# A minibinder against a Dyadobacter DUF695 protein

A lone arginine stands out in this binding site, the only positive charge among largely nonpolar strands and aspartate-bearing loops. The target was a DUF695 domain-containing protein from an unclassified Dyadobacter, possibly just one domain of it.

Target sequence: MQSEFYPFQADDTRLYFDFLSVSPEKTIRKAVIFTPLSARKMFNLALVDVRPDGSVCDKTISNNGDFEKIMATVFQCVARFFEYYPWAQVYLQANTPARNRLYRIIISKELSQIKKYYEIYGTNDSVTEPFEVEKEYHHYIIKFKRI

Starting binder, 64 residues: MTLPERYFKKIQELAGLNLSFAEFYNRFKKEFPDITFDTFIKIQTKFFTGMSPEEFLDFLEKLQ

Predicted complex (target, then binder):
Amino acid sequence: MQSEFYPFQADDTRLYFDFLSVSPEKTIRKAVIFTPLSARKMFNLALVDVRPDGSVCDKTISNNGDFEKIMATVFQCVARFFEYYPWAQVYLQANTPARNRLYRIIISKELSQIKKYYEIYGTNDSVTEPFEVEKEYHHYIIKFKRI
Amino acid sequence: MTLPERYFKKIQELAGLNLSFAEFYNRFKKEFPDITFDTFIKIQTKFFTGMSPEEFLDFLEKLQ
Repeated sequence: MQSEFYPFQADDTRLYFDFLSVSPEKTIRKAVIFTPLSARKMFNLALVDVRPDGSVCDKTISNNGDFEKIMATVFQCVARFFEYYPWAQVYLQANTPARNRLYRIIISKELSQIKKYYEIYGTNDSVTEPFEVEKEYHHYIIKFKRI
Repeated sequence: MTLPERYFKKIQELAGLNLSFAEFYNRFKKEFPDITFDTFIKIQTKFFTGMSPEEFLDFLEKLQ
């Protein structure tokens, strides 16, 4: 992504990343977590808020008005994930219609930059195809582009 | 069963269900209410690196 991103940390497995979303009003701990799915080579990507009481929320759109910066940070985490797991596929589901629309807008806006390094697909009704601008998808799949 | 063995059994059960991270964590925390998010992350990420059962139980026994 060409957009500004937050500094972030990775754990030793690169299955867990965290960063702070910051505004004058508040600081929110965000985490990016990759979890293997039963489909071979597929990892679920979760973007969550980690609250001070230890609860998590995966449905937040943006509390600090910084969704583009958050998504740029997520793609940096994806890049670091693929350094360790270049064979993997990343499954992305927004969990709400509003979040899904925002994912589609960001992916569409950055599509030419994303496609330099990745193949990106959309899935509807068990049909998976290369991502097309102006098309709605239930899920997205990202693969590192092997040259 | 020891606590490490109980953690291992639960994480194996949940890993087979294709859950979202939030649901995975919530179910684990429901059975083990004292677990912190940070400790759960250590357990989950190590489990998914493909350690042998023996290596993973040893890891769990060393958690404080």

All structures, and the direction of every change in binding, were computational predictions that no measurement confirmed. The binder faced the target mainly with helices 2 and 3. Each variant was built on and compared with the baseline, the best design up to that point.

## K46->R

Predicted affinity held about steady with K46->R. On binder helix 3, lysine had formed a salt bridge with D12 in a target loop, and arginine did the same. Either positive group seemed to suit the aspartate, and the baseline kept lysine.

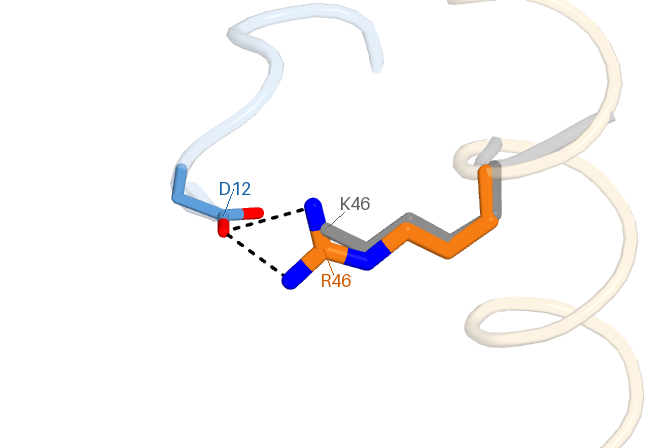
K46->R beside target D12, with the old side chain gray, the new one orange and target residues blue. These views use one predicted model apiece and draw its polar contacts as dashes; a bond that most other predictions lack is treated as absent in the text.

## F8->L/A22->V

F8->L/A22->V was more likely to bind, by the model, and became the baseline. On binder helix 2, alanine had only grazed target V56 and D58, whereas valine's extra methyl groups packed against both. Position 8, on helix 1, had no consistent target contact with either residue. Better filling at 22 was a plausible cause, but neither replacement was tested alone.

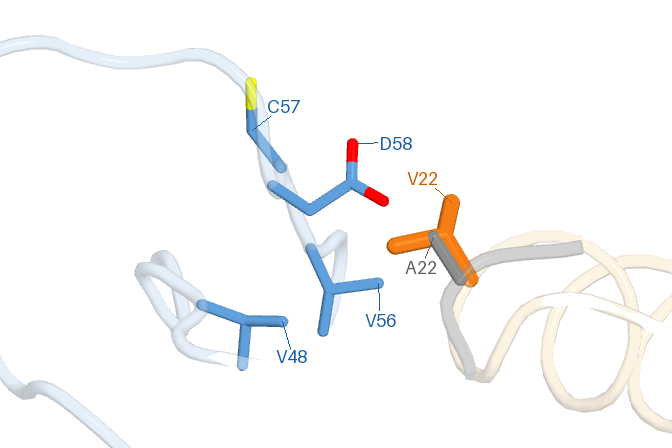
A22->V near target V48, V56, C57 and D58.

## I41->T/F48->L

Predicted affinity fell sharply with I41->T/F48->L, which was discarded. Both helix 3 positions kept their partners, 41 against target Y16 and 48 against target T35 and P36, although binder F21 lost touch with target V56. The smaller side chains may have buried less nonpolar surface, but the contacts alone did not explain so large a drop.

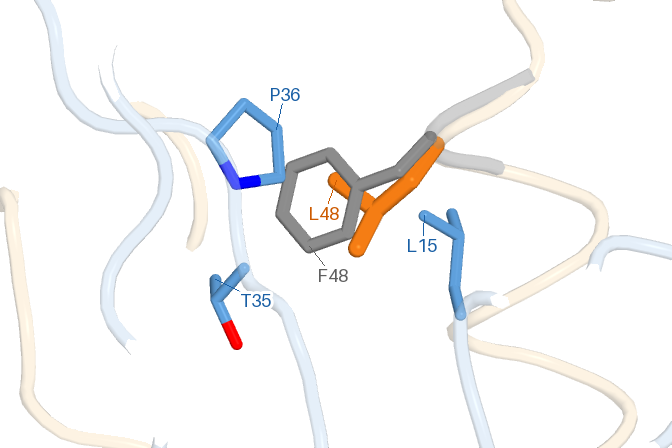
F48->L near target L15, T35 and P36.

## T45->A

T45->A was inferior by the score, so threonine stayed. From binder helix 3, it had hydrogen-bonded to target D11 and packed against target T13 and L15. Alanine reached only T13. This mixed polar and nonpolar loop apparently suited a residue offering both a hydroxyl and a methyl group.

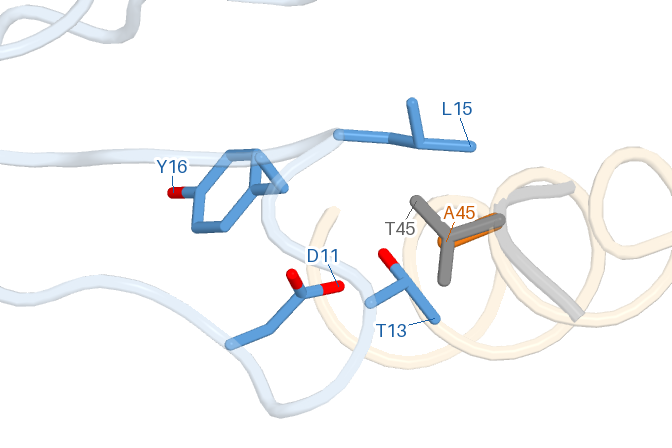
T45->A among target D11, T13, L15 and Y16.

## F37->T/F48->R

By the model, F37->T/F48->R was far less likely to bind, and it was dropped. It could not be placed reliably on the target, so its contacts were unknown. In the baseline, binder F37 on helix 3 had lain against target Y16, R29, V50 and V56, while F48 covered target T35 and P36. Trading these rings for a small polar group and a charge probably removed important hydrophobic packing.

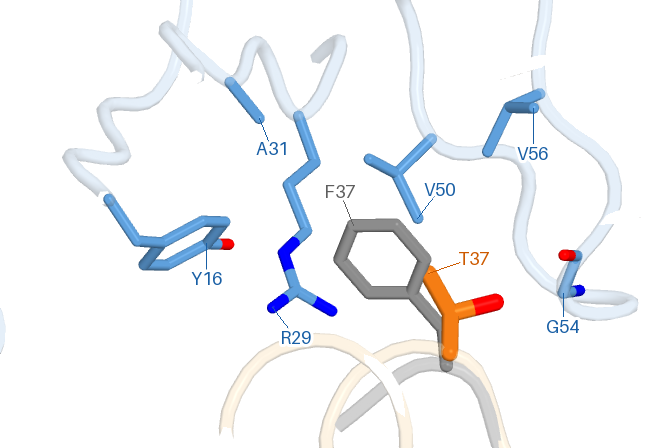
F37->T, with the variant laid onto the earlier design's pose, near target Y16, R29, V50 and V56.

## F21->N/D38->R

F21->N/D38->R brought a large decrease in predicted affinity and was rejected. Its binding arrangement was also uncertain. Binder F21, on helix 2, had packed against target I33 and V56, a poor setting for a polar amide. Binder D38, on helix 3, had formed a salt bridge with target R29, which another arginine could repel. Either replacement might have been responsible.

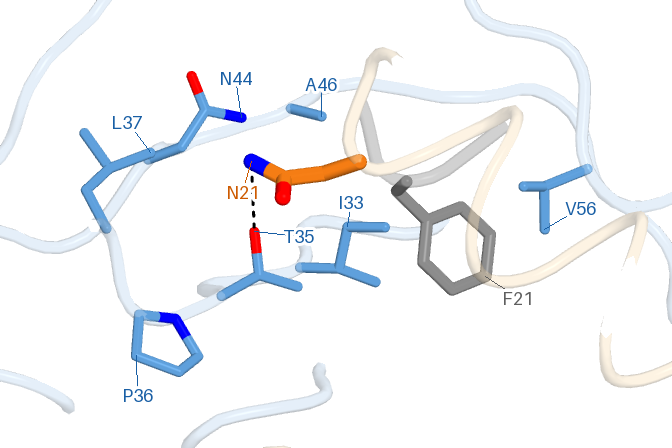
F21->N near target I33, T35, A46 and V56.

## K46->R

Tried on the updated baseline, K46->R was comparable by the score. Arginine again preserved the salt bridge to target D12, and lysine was retained.

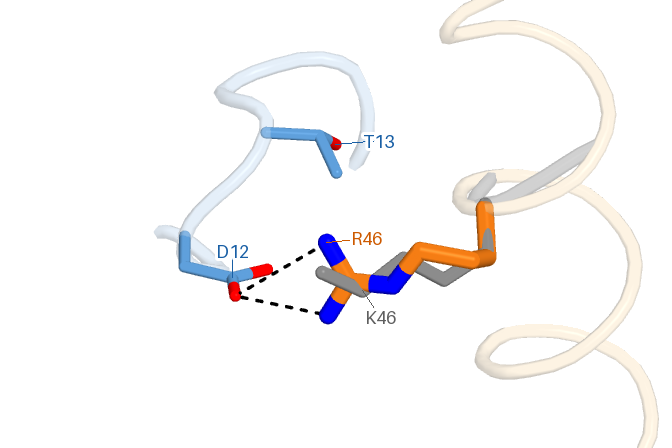
K46->R beside target D12 and T13.

## N18->D/Q44->H

N18->D/Q44->H was about as likely to bind as the baseline, by the model, and was not adopted. In a binder loop, aspartate preserved asparagine's hydrogen bonds to target S38, including its backbone, and added packing there. On helix 3, glutamine had merely brushed target I33 and T35, while histidine settled against T35. Binder F21 lost target V56, so gains and losses may have cancelled.

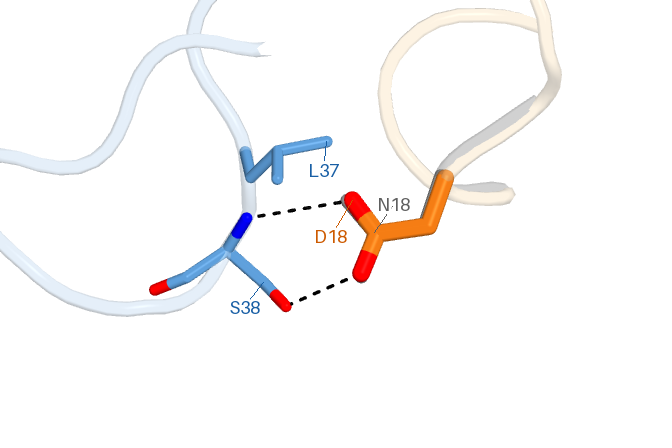
N18->D beside target L37 and S38.

## N18->V/Q44->E

Predicted affinity decreased with N18->V/Q44->E, leaving the baseline in place. Valine has no polar side-chain atoms, and binder position 18 lost its hold on target S38. Glutamate at 44 gained a hydrogen bond to target T35, while binder F21 again parted from target V56. The lost bonds or a charge near nonpolar strands could have contributed, but the pairing left this unresolved.

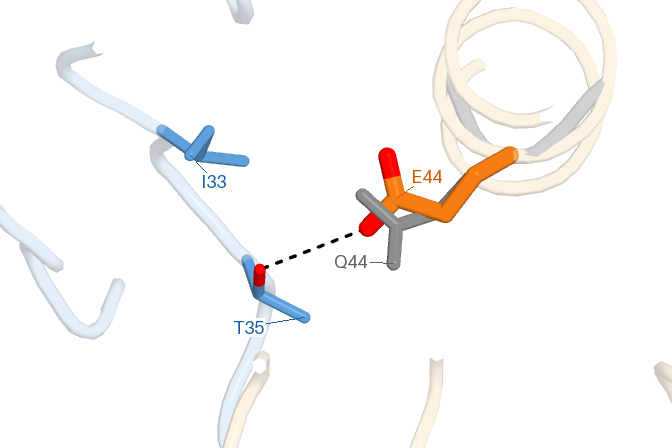
Q44->E near target I33 and T35.

## F21->Y

F21->Y was far inferior by the score and was set aside. Tyrosine still met target I33 but no longer V56, and binder I41 gained contact with I33. Losing V56 seemed an insufficient explanation, since N18->D/Q44->H had tolerated it. More likely, this nonpolar patch accommodated the added hydroxyl poorly, consistent with the result for the variant carrying asparagine here.

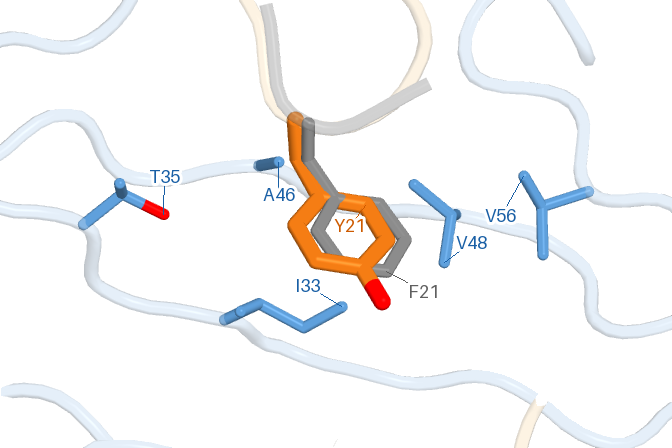
F21->Y among target I33, T35, A46, V48 and V56.

## F37->L

With F37->L, predicted affinity dropped steeply, so phenylalanine remained. Leucine kept target Y16 and V56, lost R29 and V50, and picked up I33 as the binder shifted. Binder N18 released target S38, and binder F21 moved from target V56 to T35. Binder N26 gained packing on target S55 and a hydrogen bond to the V56 backbone. Hydrophobicity alone appeared insufficient at 37, where a broad ring probably helped set the orientation.

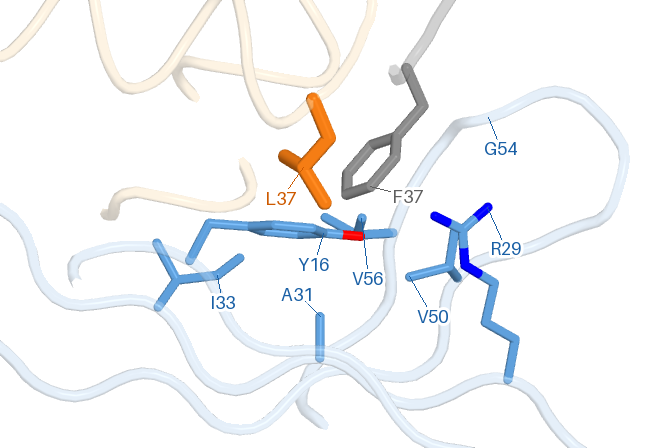
F37->L among target Y16, R29, I33, V50 and V56.

## R27->K/T49->S

R27->K/T49->S left predicted affinity essentially unchanged and was not kept. Neither residue at 27, on binder helix 2, held a steady target contact. At 49, on helix 3, serine rested against target T13 as threonine had, suggesting that the methyl group mattered little.

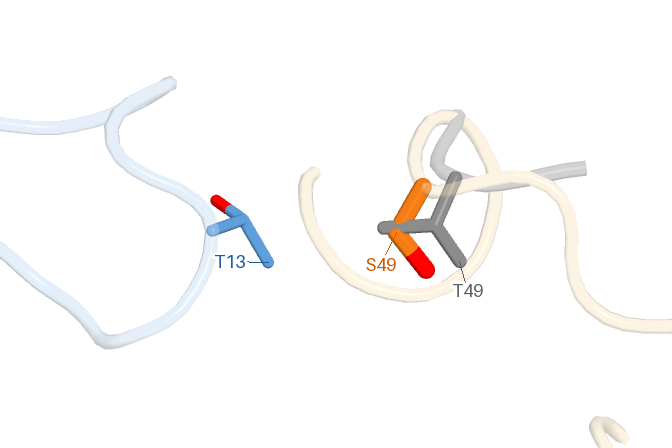
T49->S beside target T13.

## V22->L/Q44->L

V22->L/Q44->L was less likely to bind, by the model, and the baseline stood. Binder L22 packed on target V56 and D58 as valine had. Binder L44 only skimmed target T35, losing glutamine's faint contact with I33, and binder F21 lost target V56. The extra hydrophobic bulk found no new partners, although the contacts did not show which replacement was costly.

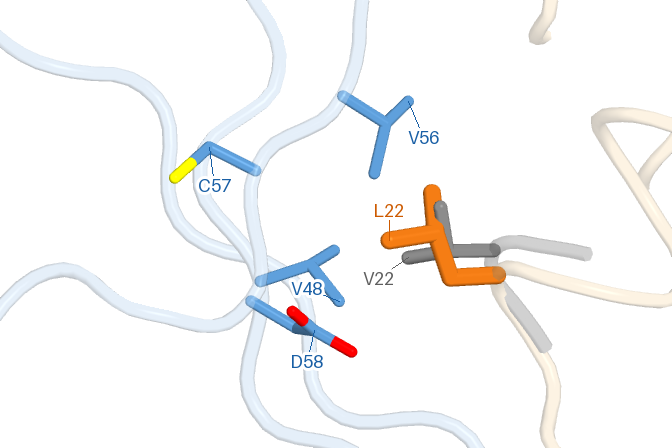
V22->L near target V48, V56, C57 and D58.

## Q44->Y

Predicted affinity increased with Q44->Y, which became the baseline. Where glutamine had made glancing contact, tyrosine packed against target I33 and T35 and hydrogen-bonded to T35. The gain came despite losing binder N18's bonds to target S38 and binder F21's contact with target V56. Combining a ring with a hydroxyl probably suited these strand residues: histidine had supplied only packing, glutamate only a hydrogen bond, and leucine little of either.

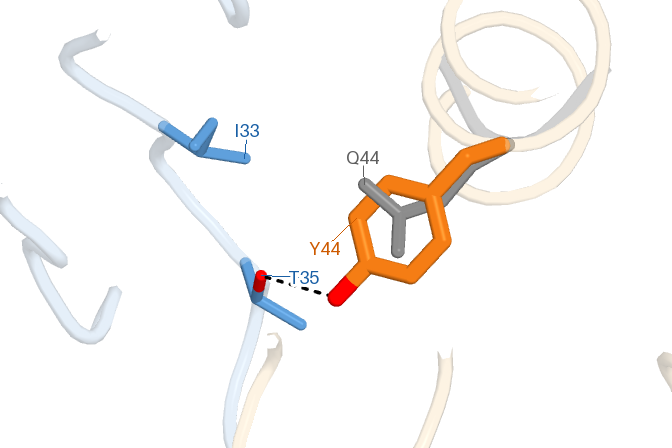
Q44->Y beside target I33 and T35.

## K46->L

By the score, K46->L was inferior, and lysine stayed. Leucine gave up the salt bridge to target D12 and found no lasting contact in return. Together with the neutral arginine variants, this suggested that binder position 46 contributed through its positive charge.

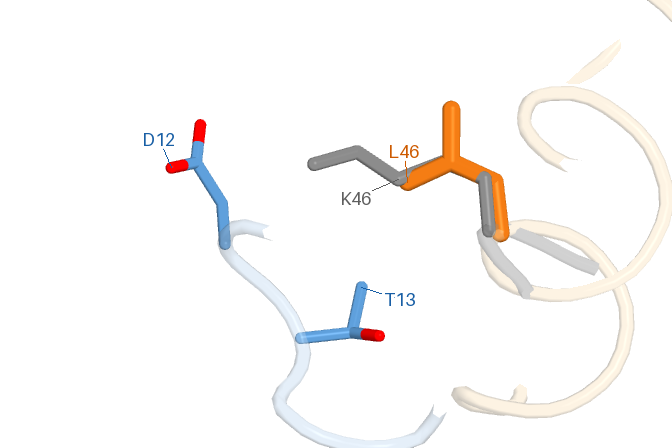
K46->L near target D12 and T13.

## D38->T

D38->T was much less likely to bind, by the model, and was not carried forward. Threonine lost the salt bridge to target R29, instead packing against and hydrogen-bonding to target D11 as the binder shifted. Binder F37 left target R29, and binder Y44 lost both target I33 and its hydrogen bond to T35. New contacts from binder F21 to target T35, and from binder N26 to target S55 and the V56 backbone, did not compensate. The charge pair had probably held neighboring side chains in register.

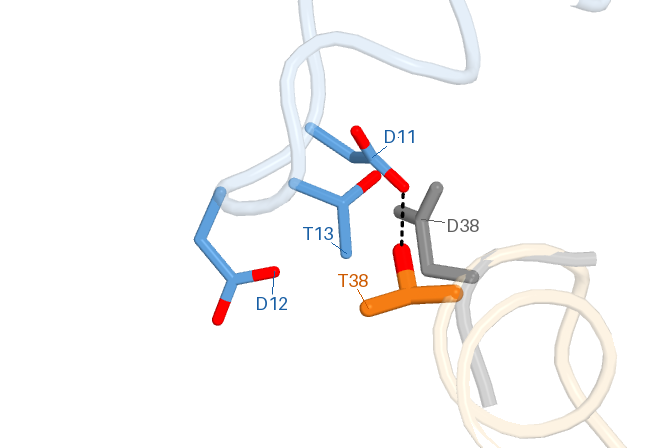
D38->T, with the old binder laid onto the new pose, near target D11, D12 and T13.

## The final design

The best design carried F8->L/A22->V/Q44->Y. It was far superior to the start by the score, and its interface was predicted with confidence.

Final sequence: MTLPERYLKKIQELAGLNLSFVEFYNRFKKEFPDITFDTFIKIYTKFFTGMSPEEFLDFLEKLQ

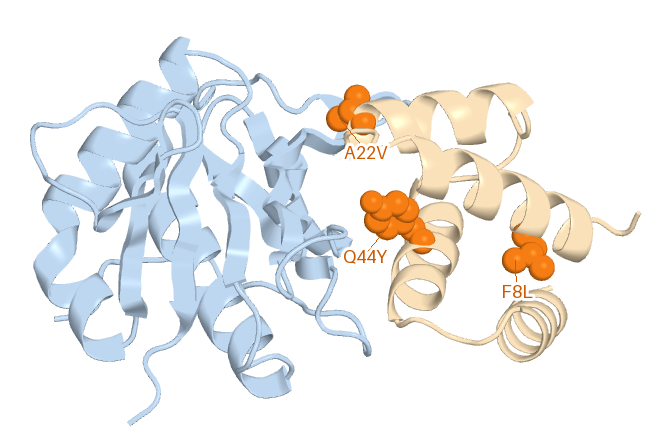
The final complex, with the target pale blue, the binder pale orange and the side chains that differ from the start as orange spheres.

## What this target wants from a binder

On the target's strands, the predictions favored aromatic side chains: binder F37 across target Y16, R29, V50 and V56, binder F21 against target I33, and binder Y44 packing on target I33 and bonding to T35. Binder Y25, never varied, met target G54 and V56. Paired replacements gave weaker support for compact valine at binder position 22 and for hydrophobic bulk at 41 and 48.

Around this core, they favored aspartate at binder position 38 opposite target R29, lysine or arginine at 46 opposite target D12, and threonine at 45 beside target D11. Binder positions 27 and 49 tolerated conservative replacements, and N18's hydrogen bonds appeared dispensable once Y44 was present.

The changes to avoid, by the model, were shrinking the ring at binder position 37, adding polarity at 21, removing the hydroxyl-bearing side chain at 45, and breaking either salt bridge.